An aspartate on a β-strand lay at the center of the binding site on the target, an ArnR1-like winged helix-turn-helix domain-containing protein from Methanocella arvoryzae. The binder was a 116-residue nanobody. All structures were computer models, and the binding outcomes drawn from them were predictions rather than measurements.

Target sequence: MKNLDKAIAGKLRAYGDIIYHSMIRSQARRKILLDLKRNGPGNTTDLSTRTGYHYSNTRGALVGNGEKYDSELSLVTTGLANADPGTKEIIYSLTPTGEEVANIVEQIWDN

Starting nanobody: QVQLQESGGGLVQAGGSLRLSCAASGNTSSILVMGWYRQAPGKEREFVAGIGTGSTNYADSVKGRFTISRDNAKNTVYLQMNSLKPEDTAVYYCAAYLASDDAWYWGQGTQVTVSS

A model of the two together, with the target as the first chain:
């Protein structure tokens, strides 16, 4: 990833260091971001099932959990995802910034 | 944890209006979503309206008649209910989801009764 990382890292760094580190440091955050791009909004259980991550890791990526998943790098806190009301659950979806970052992440890690 | 206190319920005739309020106290900075749910006798609790980080959302049965809003300075959400119908009669509950707790918190409920 040496030369490709520099060129595409420049695109990712344009969104700020917090978003850059959010994406660099967690495969779970990247895969949940991409799942939201590809499969649309969902609650934590939907995203856990669709990505294969355990519920706690999925929630950690979305909002943090104070241990493995730093809340300040989470998808919601960094502004990559929204948390909105559903019938009895929180529905997560990409923000416009989250859509743009997901396109870049797909080029780097899942293309 | 948060505490939620509803107010503004009561008896109103069909076609009338009421405004519900829900004041949050405690760990309010961790609230991701707030909303209103209602339960009529013998029925399951149902979603009415909610306000999150990116949008508001409404049950189809209340769209165009109810409006949810938020006063950030007061940690309070409001439900403006217009064009009320007898089928809107229910106990209305305020709810908040806190990410830090991975939990929903509920108010005690406020009765809304719409007479024909």
């Amino acid at each position: 990833m040496k030369n490709l990382d520099k060129a595409i890292a420049g695109k990712l760094r344009a969104y700020g260091d917090i978003i850059y580190h959010s994406m660099i440091r967690s495969q779970a955050r990247r895969k949940i971001l991409l799942d939201l791009k590809r499969n649309g909004p969902g609650n934590t259980t939907d995203l856990s099932t669709r990505t294969g991550y355990h519920y706690s890791n999925t929630r950690g990526a979305l909002v943090g959990n104070g241990e493995k998943y730093d809340s300040e790098l989470s998808l919601v806190t960094t502004g990559l995802a929204n948390a909105d009301p559903g019938t009895k659950e929180i529905i997560y979806s990409l923000t416009p910034t989250g859509e743009e970052v997901a396109n870049i992440v797909e080029q780097i890690w899942d293309n | 944890q948060v505490q939620l206190q509803e107010s503004g319920g009561g008896l109103v005739q069909a076609g009338g209006s009421l405004r519900l309020s829900c004041a949050a106290s405690g760990n309010t900075s961790s609230i991701l979503v707030m909303g209103w749910y209602r339960q009529a006798p013998g029925k399951e609790r149902e979603f009415v309206a909610g306000i999150g980080t990116g949008s508001t959302n409404y049950a189809d049965s209340v769209k165009g008649r109810f409006t949810i809003s938020r006063d950030n300075a007061k940690n309070t959400v409001y439900l403006q209910m217009n064009s009320l119908k007898p089928e809107d009669t229910a106990v209305y509950y305020c709810a908040a989801y806190l990410a830090s707790d991975d939990a929903w918190y509920w108010g005690q409920g406020t009765q809304v009764t719409v007479s024909s």

Residues are numbered sequentially along each chain, not by an antibody scheme. The nanobody's CDR2 loop hydrogen-bonded to that aspartate, Asp84, and its neighbors, while CDR1 lay against the same strand and CDR3 reached target Arg59 and Ile90. Each mutant was compared with the parent sequence, the best design at that point.

## Mutant 1: W104E

W104E left predicted binding level with the parent sequence. In CDR3, Trp104 had rested against target Ile90, whereas glutamate only grazed target Lys88. The tryptophan contact seemed dispensable, but the change was not kept.

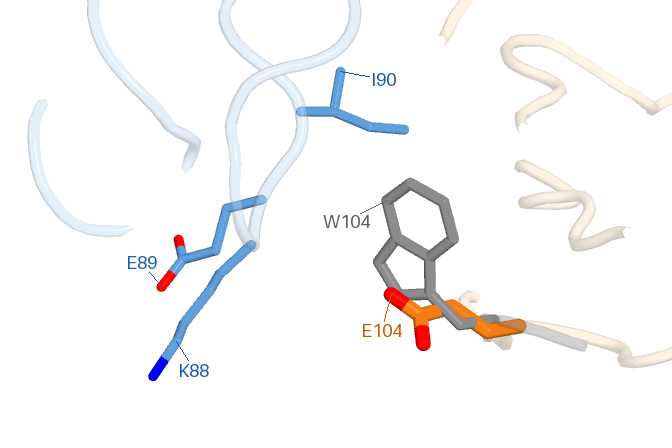
W104E near target Lys88, Glu89 and Ile90, with the old side chain gray, the new one orange and target residues blue. Dashes in these pictures mark polar contacts in a single prediction; a bond that most other predictions lack is treated as absent in the text.

## Mutant 2: S55G

When S55G was applied, binding was predicted to strengthen. This CDR2 position lost its side-chain hydrogen bond to target Asp84 but kept the backbone one. Glycine may have let the loop turn with less strain, and it was carried forward.

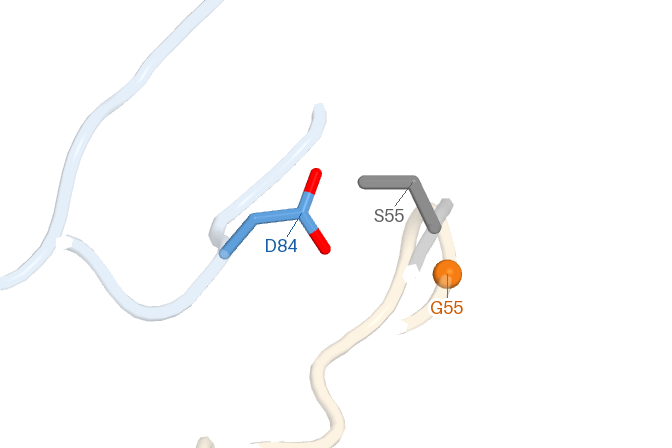
S55G beside target Asp84.

## Mutant 3: T53K

With T53K introduced, modeled binding became far weaker. In CDR2, Thr53 had hydrogen-bonded to target Asn82, Ala83 and Asp84, and the mutant could not be placed reliably. A long, charged lysine probably could not replace a hydroxyl held close to the strand.

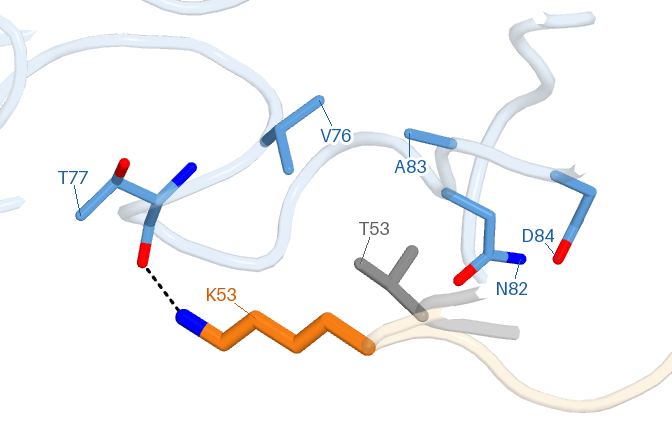
T53K with target Val76, Asn82, Ala83 and Asp84.

## Mutant 4: G50S

G50S sent predicted binding sharply down. Gly50 of CDR2 had only brushed target Pro85, and serine gave no dependable complex. So slight a contact explained little, although there may have been no room for a side chain.

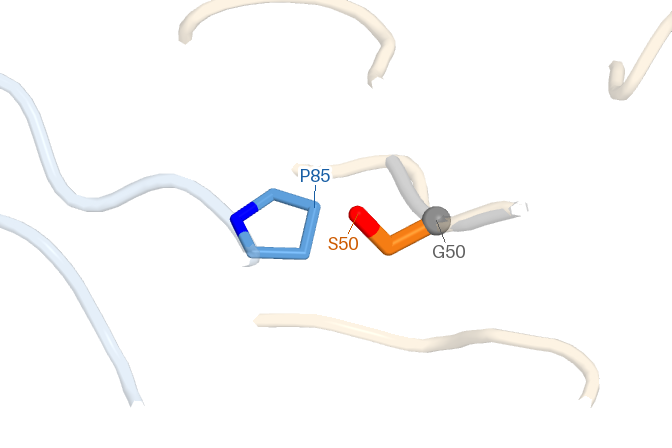
G50S near target Pro85, overlaid on the parent's pose.

## Mutant 5: G54N

When G54N was applied, affinity was expected to remain much the same. The CDR2 backbone hydrogen bond to target Asp84 gave way to packing and a hydrogen bond with target Asn82, apparently an even trade. Glycine stayed.

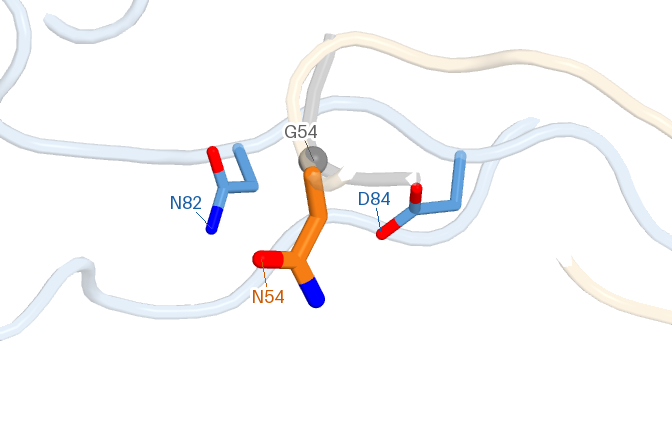
G54N beside target Asn82 and Asp84.

## Mutant 6: T53I

Introducing T53I greatly weakened predicted binding, and no reliable pose emerged. Isoleucine is branched like threonine but lacks its hydroxyl, suggesting that this CDR2 position depended on its side-chain hydrogen bonds to target Asn82 and the Ala83 backbone.

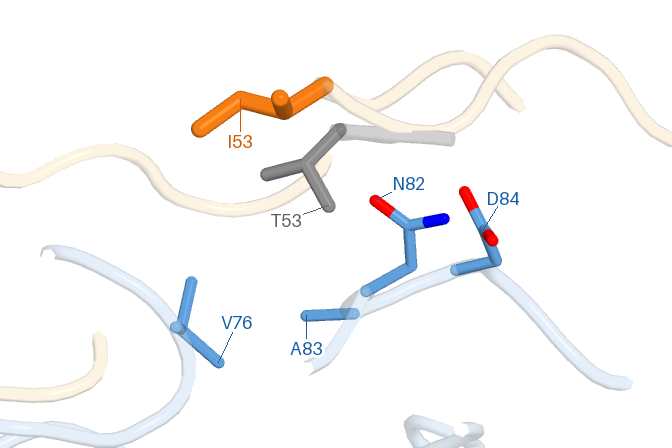
T53I near target Asn82, Ala83 and Asp84, overlaid on the parent's pose.

## Mutant 7: I51V

I51V left computed binding flat. Both residues made only glancing contact with target Pro85, so the extra carbon at this CDR2 position seemed to matter little. Isoleucine was retained.

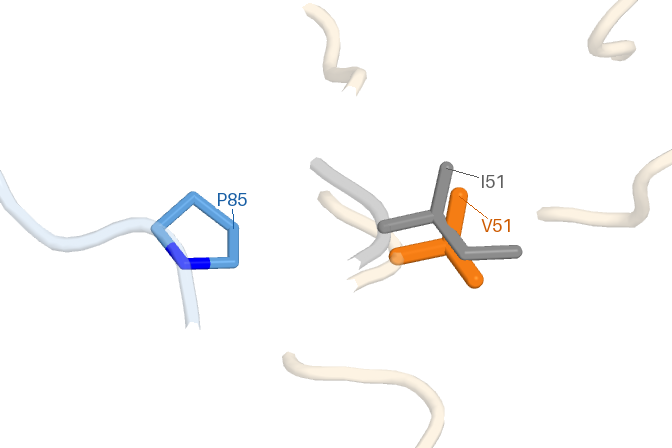
I51V near target Pro85.

## Mutant 8: G54I

When G54I was applied, binding was predicted to weaken severely. Binder Gly54 had bonded to target Asp84 through its backbone, and the mutant had no convincing placement. The CDR2 turn may have required a conformation accessible to glycine and asparagine but difficult for β-branched isoleucine.

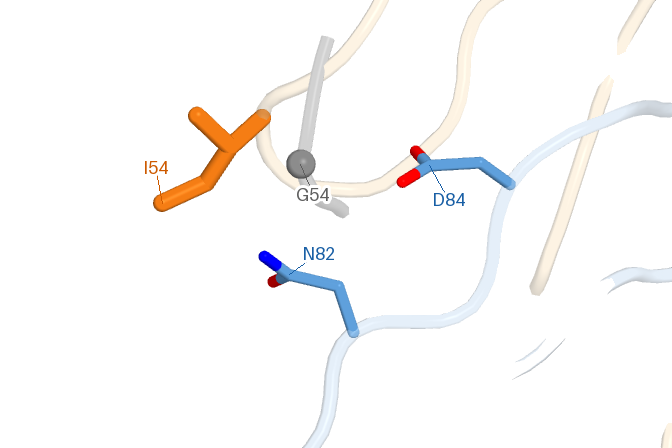
G54I near target Asn82 and Asp84, overlaid on the parent's pose.

## Mutant 9: G54R

With G54R introduced, predicted affinity fell steeply. Arginine might have paired with target Asp84, glycine's former partner, but no trustworthy complex resulted. Its bulk probably outweighed any charge attraction.

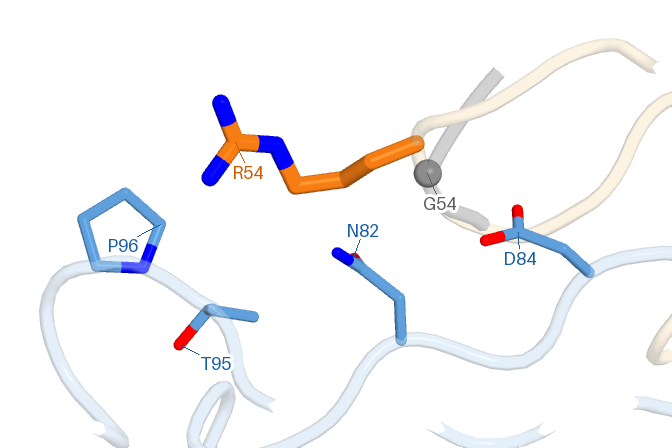
G54R with target Asn82, Asp84, Thr95 and Pro96.

## Mutant 10: N57L

N57L raised predicted binding above the parent sequence. In CDR2, a hydrogen bond to the backbone of target Pro85 was replaced by packing against Pro85 and Gly86, while binder Phe47 lost its contact with that proline. Leucine plausibly suited the nonpolar ring, and it was kept.

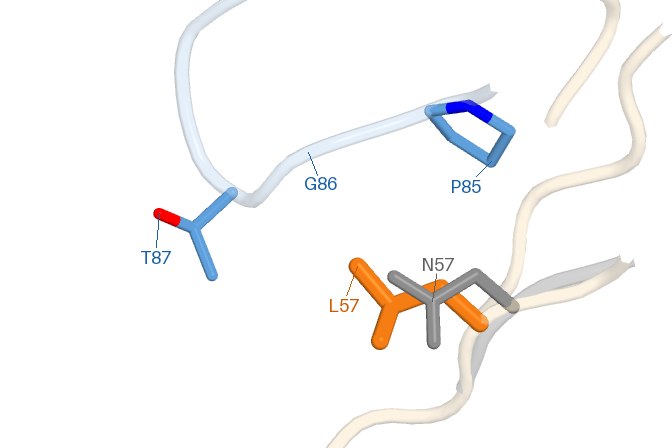
N57L beside target Pro85, Gly86 and Thr87.

## Mutant 11: L57I/Y97D

When L57I/Y97D was applied, binding was expected to weaken greatly. Binder Leu57 had covered target Pro85 and Gly86, and Tyr97 of CDR3 had met target Ile90. The mutant could not be positioned with confidence, and the two effects could not be separated.

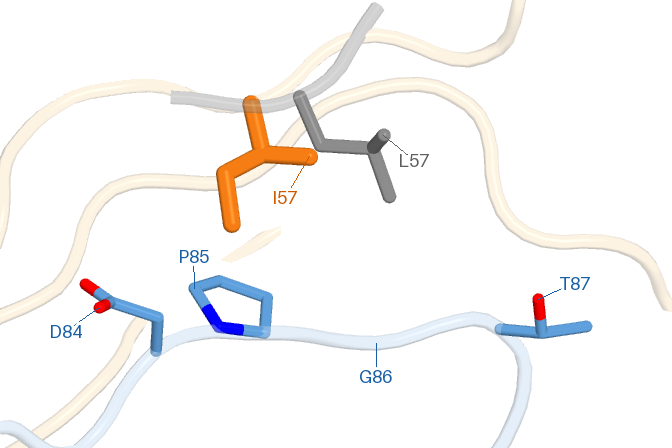
The L57I change with target Asp84, Pro85, Gly86 and Thr87.

## Mutant 12: L32I/L57R

Introducing L32I/L57R weakened modeled binding. In CDR1, Leu32 had packed against target Ala83, whereas isoleucine merely skimmed it and Val63. Binder Arg57 lay against target Asp84 and bonded to the Pro85 backbone, but binder Thr53 and Gly55 lost their backbone bonds to Asp84. Contacts gained by framework Tyr37 and Phe47 apparently did not compensate.

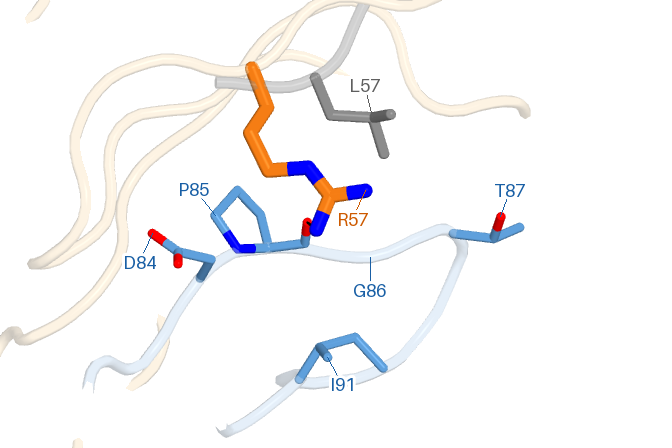
The L57R change with target Asp84, Pro85 and Gly86.

## Mutant 13: I51A/D102L

I51A/D102L brought predicted binding far down. Binder position 51 still only grazed target Pro85. In CDR3, Leu102 touched target Arg59, Asn65 and Gly66, but the salt bridge to Arg59 vanished, as did the backbone bond from binder Ala99. Losing the charge pair was a likely cause, though Ala51 could also have loosened the nanobody's own packing.

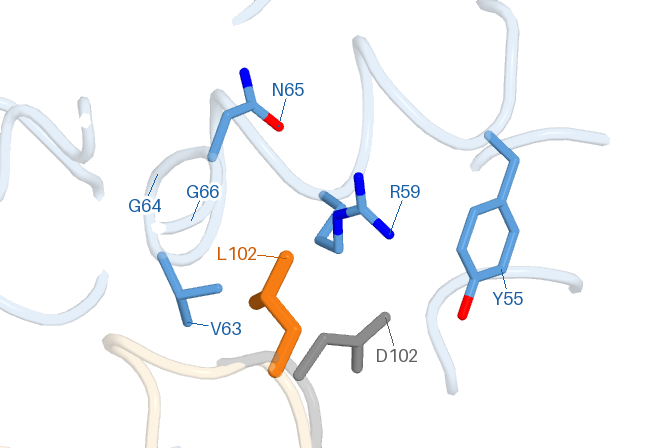
The D102L change with target Tyr55, Arg59, Asn65 and Gly66.

## Mutant 14: G52V/L57R

When G52V/L57R was applied, computed affinity dropped markedly. In CDR2, Val52 pressed on target Pro85 where glycine had skimmed the strand, and Arg57 traded leucine's packing for a salt bridge with target Asp84. Binder Thr53 lost hydrogen bonds to target Asn82 and Ala83, and binder Val33 left Asp84. Despite new framework contacts, the added bulk may have displaced CDR2.

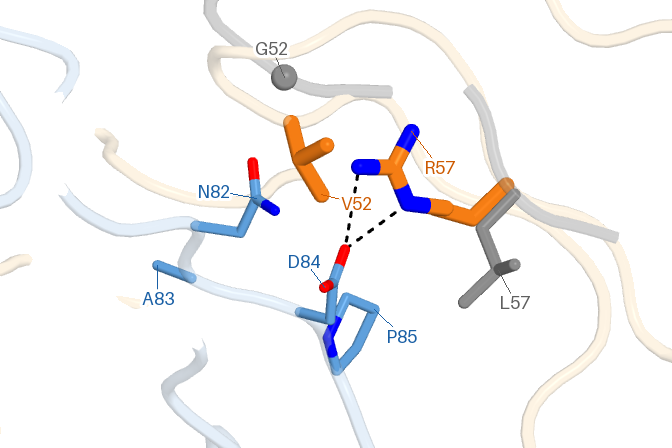
G52V/L57R along target Asn82 to Pro85, with the parent binder overlaid on the new pose.

## Mutant 15: Y97D

With Y97D introduced alone, predicted binding weakened. Aspartate still touched target Ile90, which gained binder Leu32 as a partner but lost Trp104, and binder Leu98 formed a backbone bond to target Arg59. The tyrosine ring may have supported the tryptophan. The loss was smaller than in mutant 11, implying that L57I had contributed there.

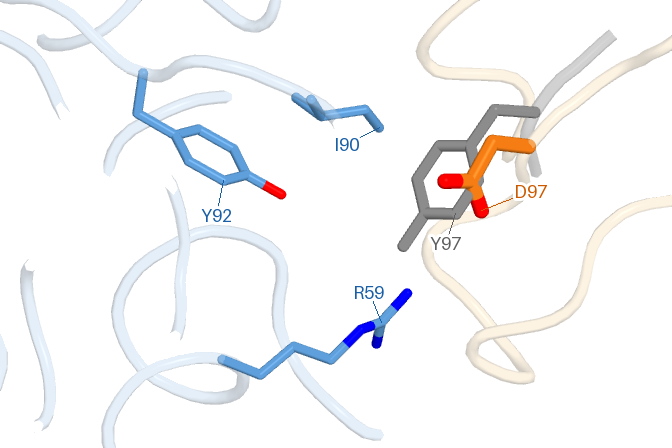
Y97D with target Arg59, Ile90 and Tyr92.

## Mutant 16: G52I/Y97A

G52I/Y97A lowered predicted binding drastically and left no credible pose. Isoleucine added bulk where binder Gly52 had skirted target Ala83 to Pro85, and alanine removed the ring that met target Ile90. Either could have been responsible.

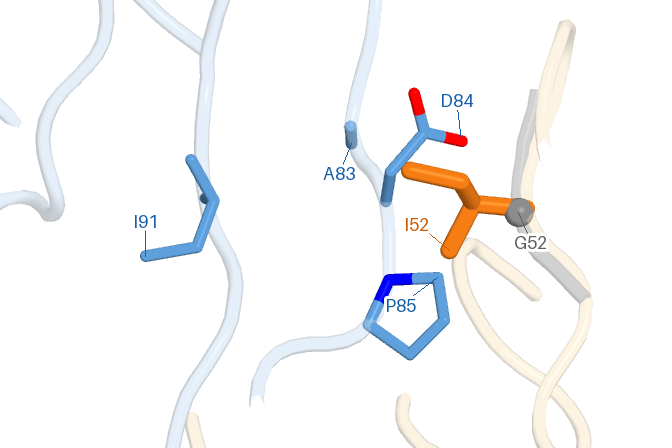
The G52I change near target Ala83, Asp84 and Pro85, overlaid on the parent's pose.

## Mutant 17: V33Q/A99F

When V33Q/A99F was applied, binding was expected to be far weaker. Val33 of CDR1 had nestled against target Asp84, Pro85 and Ile90, while Ala99 of CDR3 had touched target Val63 and bonded to Arg59. No reliable complex emerged, perhaps because one or both larger side chains did not fit.

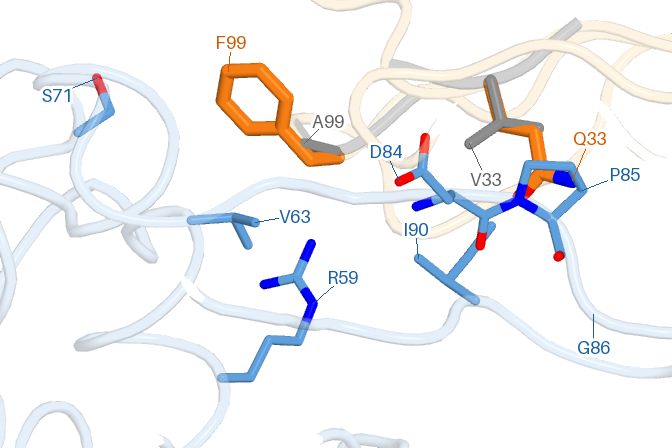
V33Q/A99F near target Arg59, Val63, Pro85 and Ile90, overlaid on the parent's pose.

## Mutant 18: Y97D/W104S

Introducing Y97D/W104S improved predicted binding. Binder Asp97 kept contact with target Ile90, whereas Ser104 had no steady target partner. The binder's Leu32 and Leu98 contacts from mutant 15 reappeared, and its Asp102 now packed against target Tyr55. Because Y97D alone had been unfavorable, W104S made the difference in that background, possibly by letting CDR3 settle once both rings were gone. Both changes were kept.

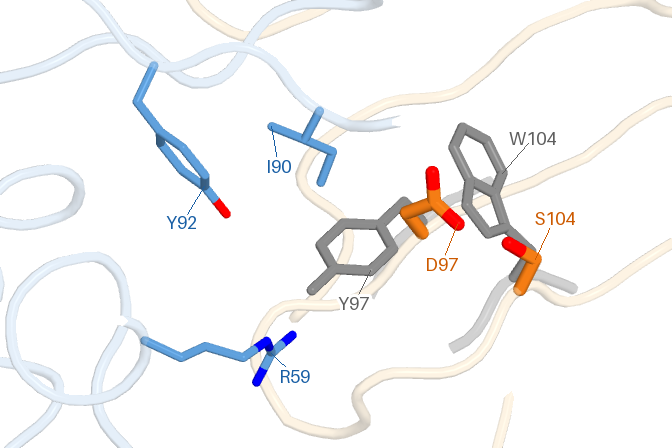
Y97D/W104S with target Arg59, Ile90 and Tyr92.

## Mutant 19: L57N

L57N left modeled binding about level with the parent sequence. Asparagine gave up contact with target Gly86 but regained its bond to the Pro85 backbone, and binder Phe47 returned to that proline. Leucine was retained, though its earlier advantage seemed to depend on context.

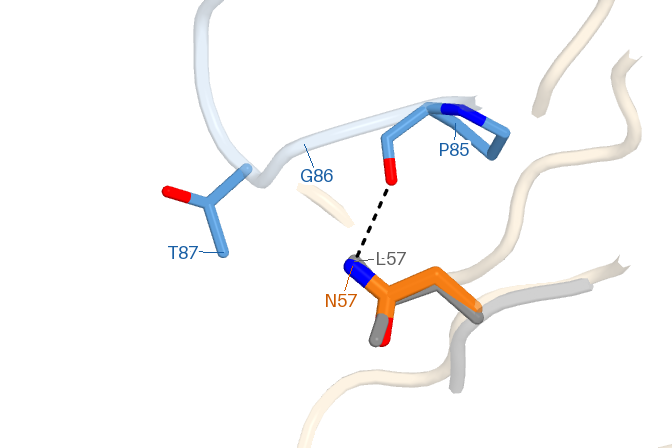
L57N beside target Pro85, Gly86 and Thr87.

## The resulting design

The best design carried S55G/N57L/Y97D/W104S. It was predicted to bind far better than the starting nanobody, with moderate confidence in the modeled interface.

Final sequence: QVQLQESGGGLVQAGGSLRLSCAASGNTSSILVMGWYRQAPGKEREFVAGIGTGGTLYADSVKGRFTISRDNAKNTVYLQMNSLKPEDTAVYYCAADLASDDASYWGQGTQVTVSS

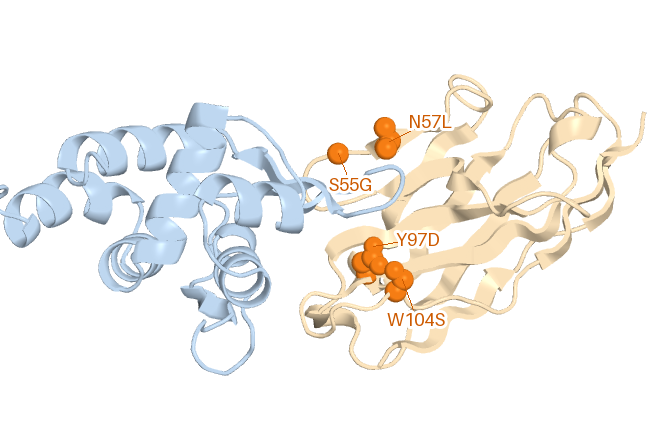
The final complex, with the target pale blue, the binder pale orange and side chains that differ from the start as orange spheres.

The predictions favored a compact CDR2 hydrogen-bonded along target Asn82 to Asp84. In the binder, this meant threonine at 53, glycine at 50, 55 and probably 52, and glycine or asparagine at 54. Leucine or asparagine at binder position 57 suited target Pro85, while the nonpolar Leu32 and Val33 of CDR1 covered target Ala83, Pro85 and Ile90.

In CDR3, the favored design engaged target Arg59 through an acidic Asp102 and the backbones of Leu98 and Ala99. Small polar residues at binder positions 97 and 104 helped as a pair, although Asp97 alone did not. The predictions argued against removing the binder's Thr53 hydroxyl or crowding CDR2 with bulky side chains. Less certainly, since these came only in double mutants, they also disfavored arginine or isoleucine at 57, larger residues at 33 and 99, and loss of the charge at 102.